Antibody variants against a Dickeya NUDIX hydrolase

An isoleucine on a β-strand was the most distinctive residue of this site on the Dickeya NUDIX hydrolase. Both chains of the starting antibody Fv reached it, the heavy chain by packing against it and the light chain by hydrogen bonding to its backbone. All structures and effects described here came from computation, and none from experiment.

Target: MIRCACLVHYLNNQLLVVKPRNKNVWYLPGGKIDDGENIRSALIRELQEELNIQLREEDITYLRSVIGPSHDYFDDTLLHCFTTTAASLDIQPNNEIEQARYIAYGDVEVAPLVSTFIR

Starting design: VH: QVQLVQSGAEVKKPGASVKVSCKASGYTFTKDLIHWVRQAPGQGLEWVGWIYPGDDAKFYAQKFRGRVTMTRDTSISTAYMELSRLRSDDTAVYYCARNVMNRHSKNGSYWGRGTLVTVSS VL: QAVLTQPPSVSGAPGQRVTISCTGSSSNSFSSTAVHWYQQLPGTAPKLLIYGNNNRPSGVPDRFSGSKSGTSASLAITGLQAEDEADYYCQSDDDGLNITVFGGGTQLTVL

Here is the predicted structure of the unmutated complex.
């Protein structure tokens, strides 16, 4: 089981996704939870590292957890999903992230679990 | 050897709650899912939900949302399922089980022996 | 939601081959998921017979086999024995909804 935390954020009914520099599919912002790391802290750390977004624990709200196939791994992914109360985000992709985008259905190829969040 | 030891049979009245326990041994409790599955007399298997004891993540079948609560105590390797506002059609054997959902699991699937919950007035 | 359809009953004589079908309601979802099979002897908890379509756990005889094609999966039992008389359930995950579903069960009678 690979444990991840992610952000589900919409602007004008479009879902925020990121493209890692060396991959052909798009993911929700977030990443793997380090051993012993608090889930909310992992999400906050990943959002800062990937997108230079500064959120605090009170800025995020648990949505749900889902299990499904991983695009890049043999093990399934346990994905802890959160929303934010922020109306908009000042997104500045960092070195490992090629691009961040708000998408509608069919705009780009997404990792398996991401499609369940597209409006 | 993997064992899932469940609490004893319960008799409840409509409107009450029941909490069934499932004590795990023989594997790392925090590293695998525990599923709850029920079976009404003479009927098939019905999935209730899962809990991941390592971080308390959980997911309930839609039919049970609002009535079921799954918890765990990692210090005694025990998972719990609580079902509230019981009605007569909740009468069933309730099983806890390991590895019911993982298509890539090589650990196998192990089931408790079941806990009969009878709801009658 | 996915629905897994199994025949309510099947029967066979000792030594014969029987098959139990499991048909999914959505071909795309079912074709991308793994199917598992369980045996439930009277008065006991279910026991895993087949996982990931066609794999046997340790201790399951090789006369039990599984297969999956398109919208259908199948459990085959060869060399049928009296102790095989049980209920059999297929199970599959509902892709992308984080749930699992059991088939309605098949009662196998050995005549």
């Amino acid at each position: 089981m690979i444990r991840c935390a992610c952000l589900v954020h919409y602007l004008n009914n479009q879902l925020l996704v990121v493209k890692p520099r060396n991959k052909n599919v798009w993911y929700l912002p977030g990443g793997k939870i380090d051993d012993g790391e608090n889930i909310r802290s992992a999400l906050i750390r990943e959002l800062q590292e990937e997108l230079n977004i500064q959120l605090r624990e009170e800025d995020i709200t648990y949505l749900r957890s889902v299990i499904g196939p991983s695009h890049d791994y043999f093990d399934d992914t346990l994905l802890h999903c959160f929303t934010t109360t922020a109306a908009s985000l000042d997104i500045q992709p960092n070195n490992e992230i090629e691009q961040a985008r708000y998408i509608a259905y069919g705009d780009v190829e997404v990792a398996p679990l991401v499609s369940t969040f597209i409006r | 050897q993997v064992q899932l030891v469940q609490s004893g049979a319960e008799v409840k009245k409509p409107g009450a709650s029941v909490k069934v326990s499932c004590k795990a041994s023989g594997y790392t409790f925090t590293k695998d899912l525990i599923h709850w599955v029920r079976q009404a007399p003479g009927q098939g298997l019905e999935w209730v939900g899962w809990i991941y004891p390592g971080d308390d993540a959980k997911f309930y079948a839609q039919k049970f949302r609002g009535r079921v609560t799954m918890t765990r105590d990692t210090s005694i390797s025990t998972a719990y399922m609580e079902l509230s506002r019981l009605r007569s059609d909740d009468t069933a054997v309730y099983y806890c089980a390991r590895n019911v959902m993982n298509r890539h699991s090589k650990n196998g699937s192990y089931w408790g022996r079941g806990t009969l919950v009878t709801v009658s007035s | 939601q996915a629905v897994l359809t199994q025949p309510p009953s099947v029967s066979g004589a000792p030594g014969q081959r029987v098959t139990i079908s499991c048909t999914g309601s959505s071909s795309n979802s079912f074709s991308s998921t793994a199917v598992h099979w369980y045996q439930q002897l009277p008065g006991t908890a279910p026991k895993l017979l087949i996982y990931g379509n066609n794999n046997r756990p340790s201790g399951v005889p090789d006369r039990f086999s599984g297969s999956k094609s398109g919208t259908s999966a199948s459990l085959a039992i060869t060399g049928l024995q009296a102790e095989d008389e049980a209920d059999y359930y297929c199970q599959s995950d509902d892709d992308g909804l984080n749930i699992t579903v059991f088939g309605g069960g098949t009662q196998l009678t050995v005549l």

Numbering runs sequentially along each chain and follows no antibody scheme. Binder residues are marked heavy-chain or light-chain, and the others belong to the target.

In the starting model, heavy-chain L33 and W50 lay against that isoleucine, I67, while heavy-chain W50 and Y52 covered L78. Heavy-chain D55 formed a salt bridge with R3 and a hydrogen bond to H80, and light-chain N98 hydrogen bonded to the backbone of S65 and I67. Each mutant was built on and compared with the working design, meaning the best one so far.

Heavy-chain Y52V/D55T came out far behind in the prediction. These CDR-H2 swaps removed the aromatic ring beside L78 and the negative charge paired with R3. The mutant could not be placed reliably on the target, so its contacts were unknown, and either swap could have been responsible.

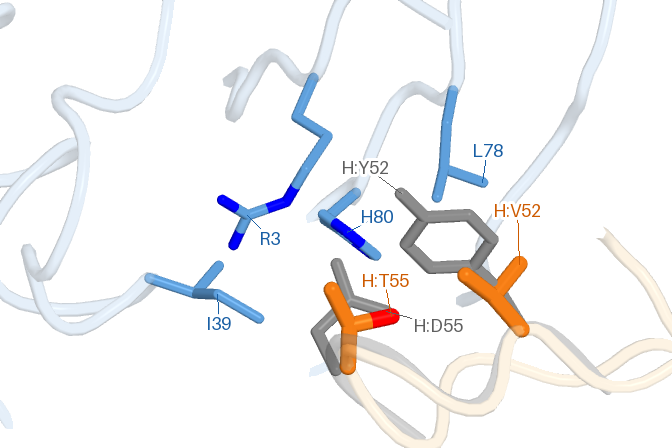
Heavy-chain Y52V/D55T is laid onto the earlier pose, with old side chains in gray, new ones in orange, and target R3, I39, L78 and H80 in blue. Each close-up shows one of several predicted models, with close polar atoms joined by dashes; the description keeps to bonds found in a majority of the models.

Heavy-chain R103Y was expected to reduce affinity greatly. The arginine, in CDR-H3, had only grazed P69 and D76, and the tyrosine version gave no dependable model of the complex. Such light contact did not explain the loss, although a positive charge near the acidic D76 may have mattered.

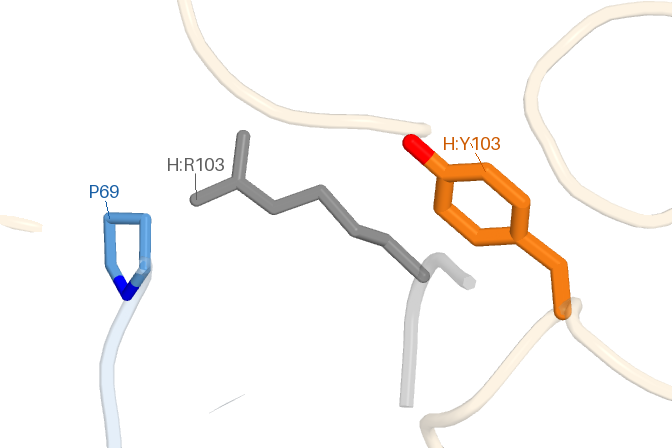
Heavy-chain R103Y is overlaid on the earlier pose beside target P69.

Heavy-chain N102E left the prediction essentially unchanged and was not kept. The asparagine had brushed D76, and the glutamate made no lasting contact. This position seemed peripheral enough to tolerate an acid.

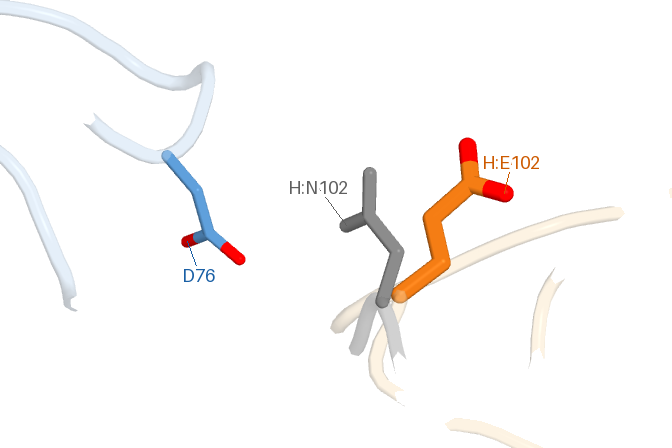
Heavy-chain N102E is shown with target D76.

Heavy-chain F59Y with light-chain N98R fell far behind in the prediction. The phenylalanine had been just within reach of S65, whereas the asparagine, in CDR-L3, had rested on V66 and bonded to the backbone on either side. No trustworthy pose emerged. A long arginine may have been hard to fit against the strand, but the added tyrosine hydroxyl could also have contributed.

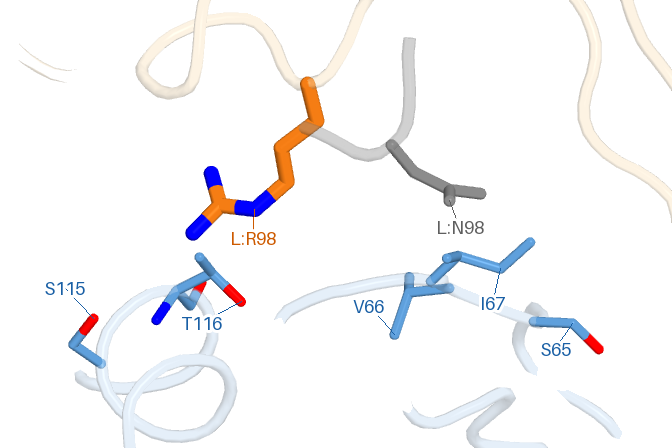
Light-chain N98R is laid onto the earlier pose with target S65, V66, I67, S115 and T116.

For heavy-chain D55S, the expected result was a large reduction in affinity. The aspartate had fitted against R3 and I39 while bonding to R3 and H80, and the serine mutant had no reliable placement. Serine can hydrogen bond but is shorter and uncharged, so this single swap suggested that the site needed the carboxylate's charge or reach.

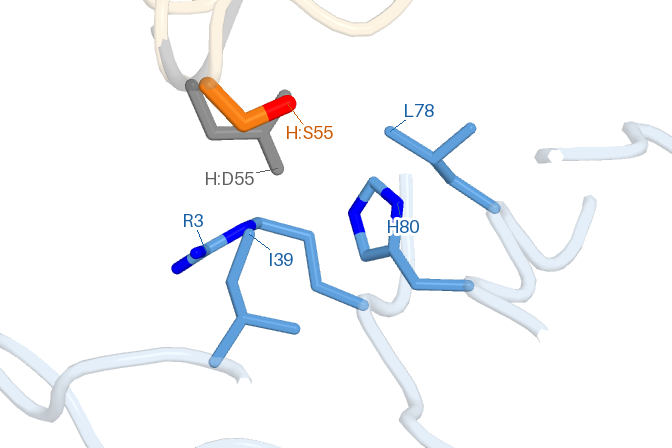
Heavy-chain D55S is overlaid on the earlier pose among target R3, I39, L78 and H80.

Heavy-chain D55V/H104K came out far behind in the prediction. Valine could offer neither the salt bridge to R3 nor the hydrogen bond to H80, while the histidine had only skimmed F74 and D76. The complex was too uncertain to show new contacts. Losing the aspartate was the likelier cause, given the threonine and serine results, though the lysine was not tested alone.

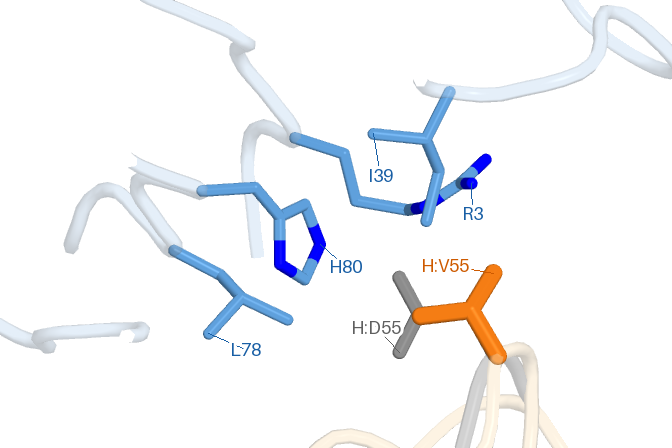
Heavy-chain D55V is laid onto the earlier pose near target R3, I39, L78 and H80.

Heavy-chain W50S with light-chain N98T was expected to enhance affinity greatly, and this mutant became the working design. The tryptophan's packing on I67 and L78 disappeared, as did the asparagine's bonds to the strand, and neither replacement held a steady contact. Elsewhere, heavy-chain D55 settled against H80, and heavy-chain F59 against S65 and V66. Smaller side chains may have let the Fv seat differently, but the contacts did not fully explain the gain or show which swap produced it.

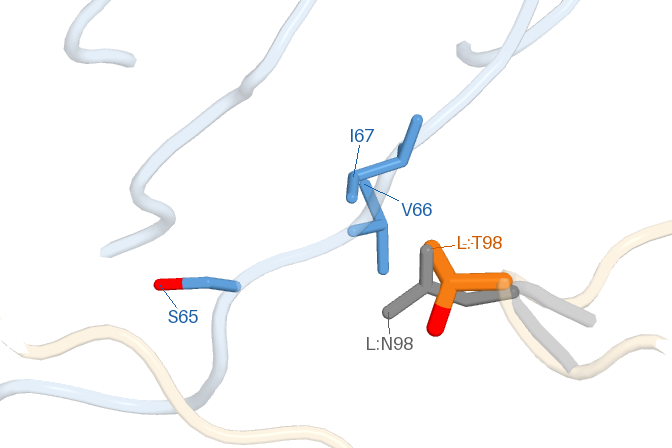
Light-chain N98T is shown alongside target S65, V66 and I67.

Heavy-chain H104D with light-chain L97Q finished far behind the new working design in the prediction. The histidine had by then been lying against F74 and D75 and hydrogen bonding to their backbone, and the aspartate kept none of this. The Fv took a different pose, with the glutamine grazing T61 where the leucine had grazed T116. Repulsion from D75 and D76 was a plausible cause, although the light-chain swap may have shared in the loss.

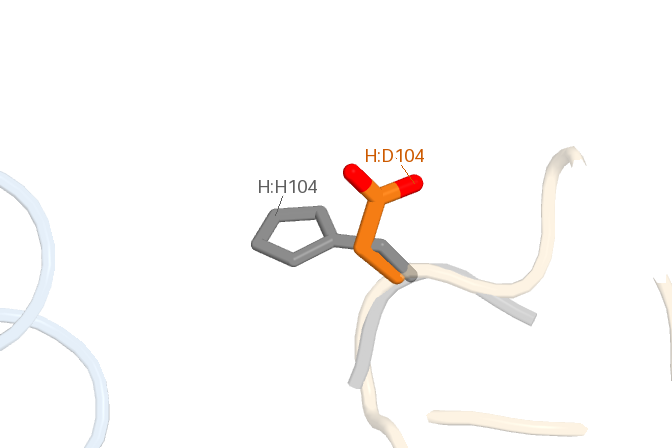
Heavy-chain H104D is shown with the old binder laid onto the new pose and no target residue near enough to draw.

Light-chain L97E was expected to reduce affinity. The leucine's faint touch on T116 gave way to no stable contact, and the pose shifted, separating heavy-chain Y52 from R3 and heavy-chain R103 from P69. A charged residue here apparently disturbed how the rest of the Fv sat.

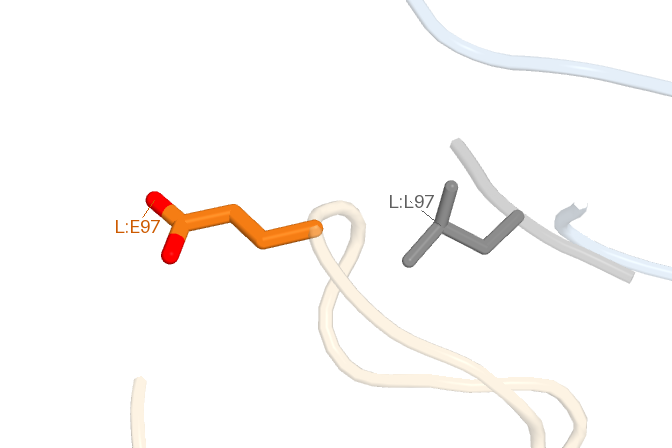
Light-chain L97E is shown with the old binder laid onto the new pose and no target residue in drawing range.

Heavy-chain M101R came out ahead in the prediction and was carried forward. Methionine had scarcely reached D76, whereas arginine formed a salt bridge with it, the likely source of the gain. CDR-L3 also engaged further: light-chain D95 met G68, light-chain L97 met V66, and light-chain G96 made a backbone-to-backbone hydrogen bond with I67. Heavy-chain L33 and F59 lost their packing on I67.

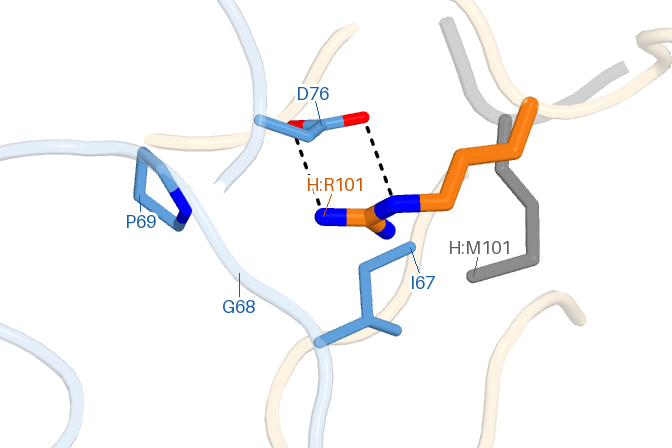
Heavy-chain M101R is shown with target I67, G68, P69 and D76.

Heavy-chain S50W with light-chain D95Y was expected to enhance affinity, and both swaps entered the working design. Where serine had made no steady contact, the restored tryptophan covered S65, I67 and L78. The aspartate had lain on G68 and P69, but the tyrosine hydrogen bonded to R64 and packed against V66 and T116. As the pose shifted, heavy-chain L33 regained I67, light-chain L97 packed against I67 and bonded to its backbone, and heavy-chain F59 lost its packing on S65, V66 and L78. Both new rings plausibly suited this largely nonpolar surface, though neither could be credited alone. The result also cautioned against attributing the earlier gain to removal of the tryptophan.

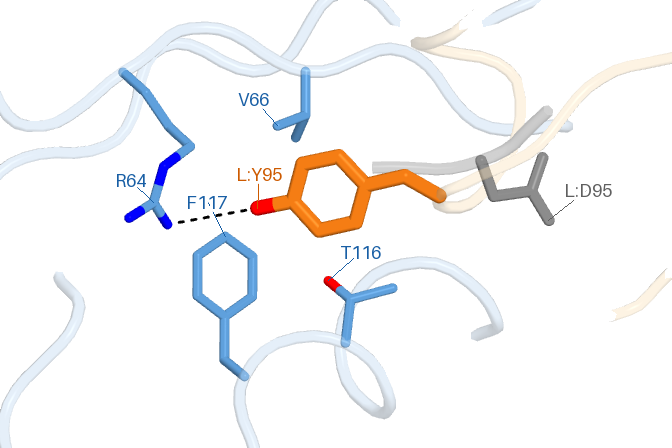
Light-chain D95Y is shown with target R64, V66, T116 and F117, with the old binder laid onto the new pose.

Heavy-chain F59N dropped far behind in the prediction. The phenylalanine had only a marginal contact with S65, and the asparagine had none that persisted. Other positions suffered, with heavy-chain D55 no longer packing against R3 and light-chain Y95 losing V66 and T116. The ring may therefore have helped position its neighbors, a role its direct contacts did not reveal.

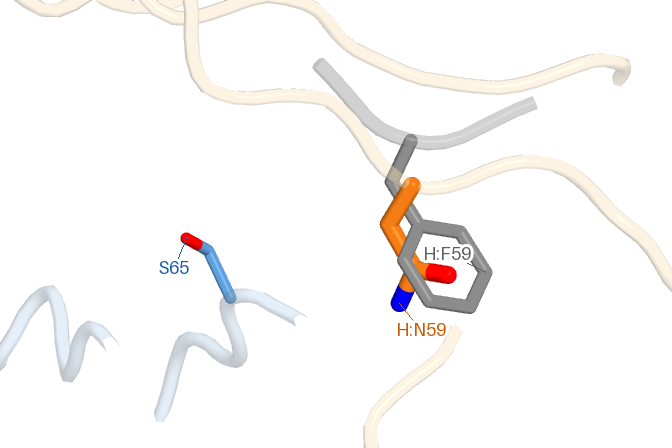
Heavy-chain F59N is shown next to target S65.

Heavy-chain R101M with light-chain L97G was expected to reduce affinity sharply. In the current pose the arginine had only brushed I67 and D76, and methionine did the same. The leucine, however, had packed across I67, G68, P69 and D76 and paired its backbone with that of I67, while glycine kept just a faint touch on I67. Packing of heavy-chain D55 on R3 and light-chain Y95 on V66 also went. The contacts pointed to the loss of leucine's bulk and glycine's flexibility, but the missing positive charge could have counted too.

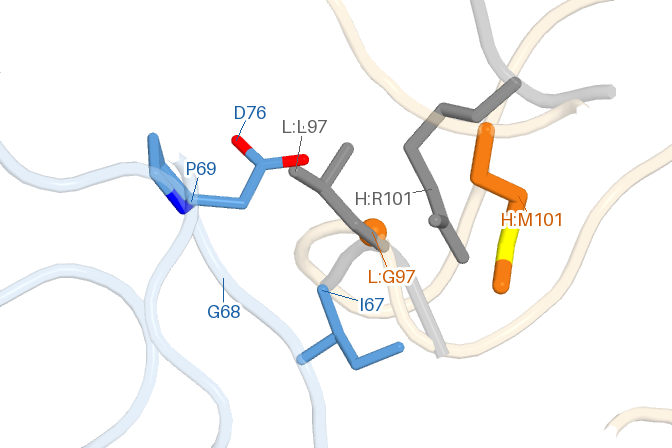
Light-chain L97G and heavy-chain R101M are shown with target I67, G68, P69 and D76.

Heavy-chain R103L with light-chain T98S came out far behind in the prediction. Leucine stayed near D76 but could not replace the arginine's salt bridge. Serine kept the threonine's contact with V66 but lost its hydrogen bonds to the I67 backbone. Light-chain L97 also lost its backbone bond to I67, and light-chain Y95 moved from V66 and T116 to G68 and P69. Threonine's branched side chain may have held the loop in register with the strand, although its effect could not be separated from that of the lost charge.

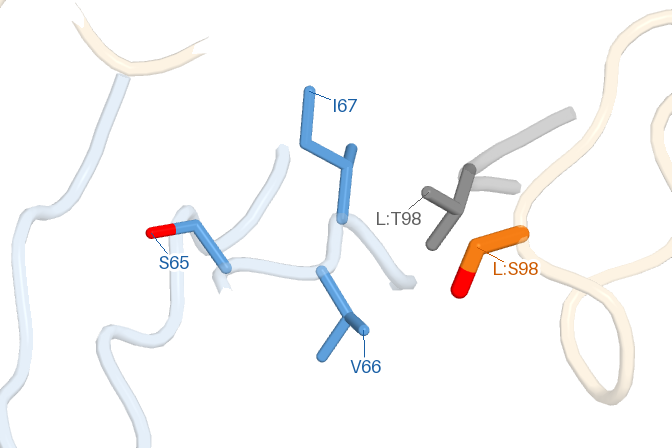
Light-chain T98S is shown beside target S65, V66 and I67.

Heavy-chain H104R came out about level in the prediction and was not adopted. The histidine had rested on F74. Arginine retained that contact, bonded to the F74 backbone, packed against D75 and formed a salt bridge with D76. Heavy-chain R103 lost its own bridge to D76, so the two arginines seemed to trade one partner without net benefit.

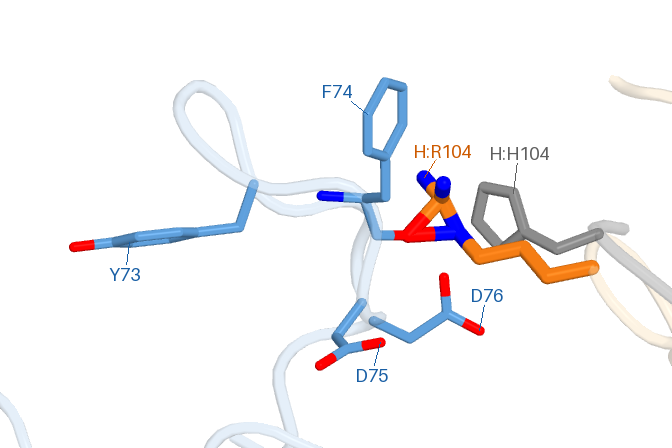
Heavy-chain H104R is shown with target Y73, F74, D75 and D76.

The best design overall was the mutant that added heavy-chain S50W and light-chain D95Y. With the tryptophan back in place, it differed from the start by heavy-chain M101R and light-chain D95Y/N98T. It came out far ahead of the start in the prediction, and its interface was modelled with confidence.

Final design: VH: QVQLVQSGAEVKKPGASVKVSCKASGYTFTKDLIHWVRQAPGQGLEWVGWIYPGDDAKFYAQKFRGRVTMTRDTSISTAYMELSRLRSDDTAVYYCARNVRNRHSKNGSYWGRGTLVTVSS VL: QAVLTQPPSVSGAPGQRVTISCTGSSSNSFSSTAVHWYQQLPGTAPKLLIYGNNNRPSGVPDRFSGSKSGTSASLAITGLQAEDEADYYCQSDDYGLTITVFGGGTQLTVL

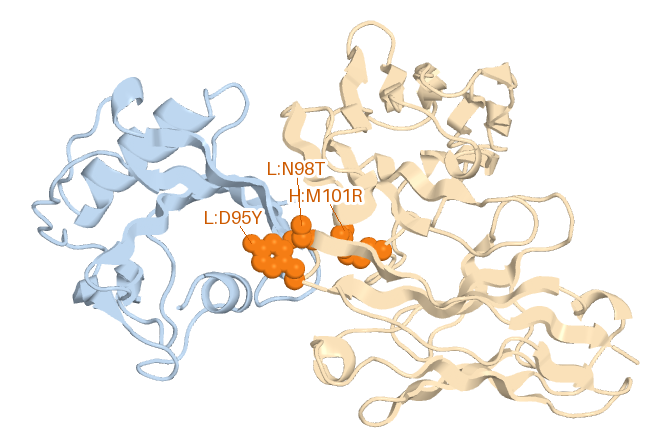
The whole final complex is shown with the target in pale blue, the binder in pale orange, and side chains that differ from the start as orange spheres.

Taken together, the predictions favored a nonpolar center flanked by complementary charges. Heavy-chain L33, W50 and Y52 supplied aliphatic and aromatic cover for M1, I67 and L78, with a phenylalanine at heavy-chain 59 apparently supporting the arrangement. Along the strand from R64 to P69, the preferred CDR-L3 had an aromatic residue able to hydrogen bond at light-chain 95, leucine at light-chain 97 and threonine at light-chain 98, the latter two pairing with the I67 backbone. On one flank, R3 and H80 called for an aspartate at heavy-chain 55. On the other, D76 suited arginines at heavy-chain 101 and 103, while either histidine or arginine at heavy-chain 104 served against F74.

The predictions argued against neutral replacements for heavy-chain D55, a small polar residue at heavy-chain 59, loss of heavy-chain R103 and an acid at light-chain 97. With less certainty, because the swaps came in pairs, they also disfavored valine at heavy-chain 52, an acid at heavy-chain 104, glycine or glutamine at light-chain 97, and arginine or serine at light-chain 98.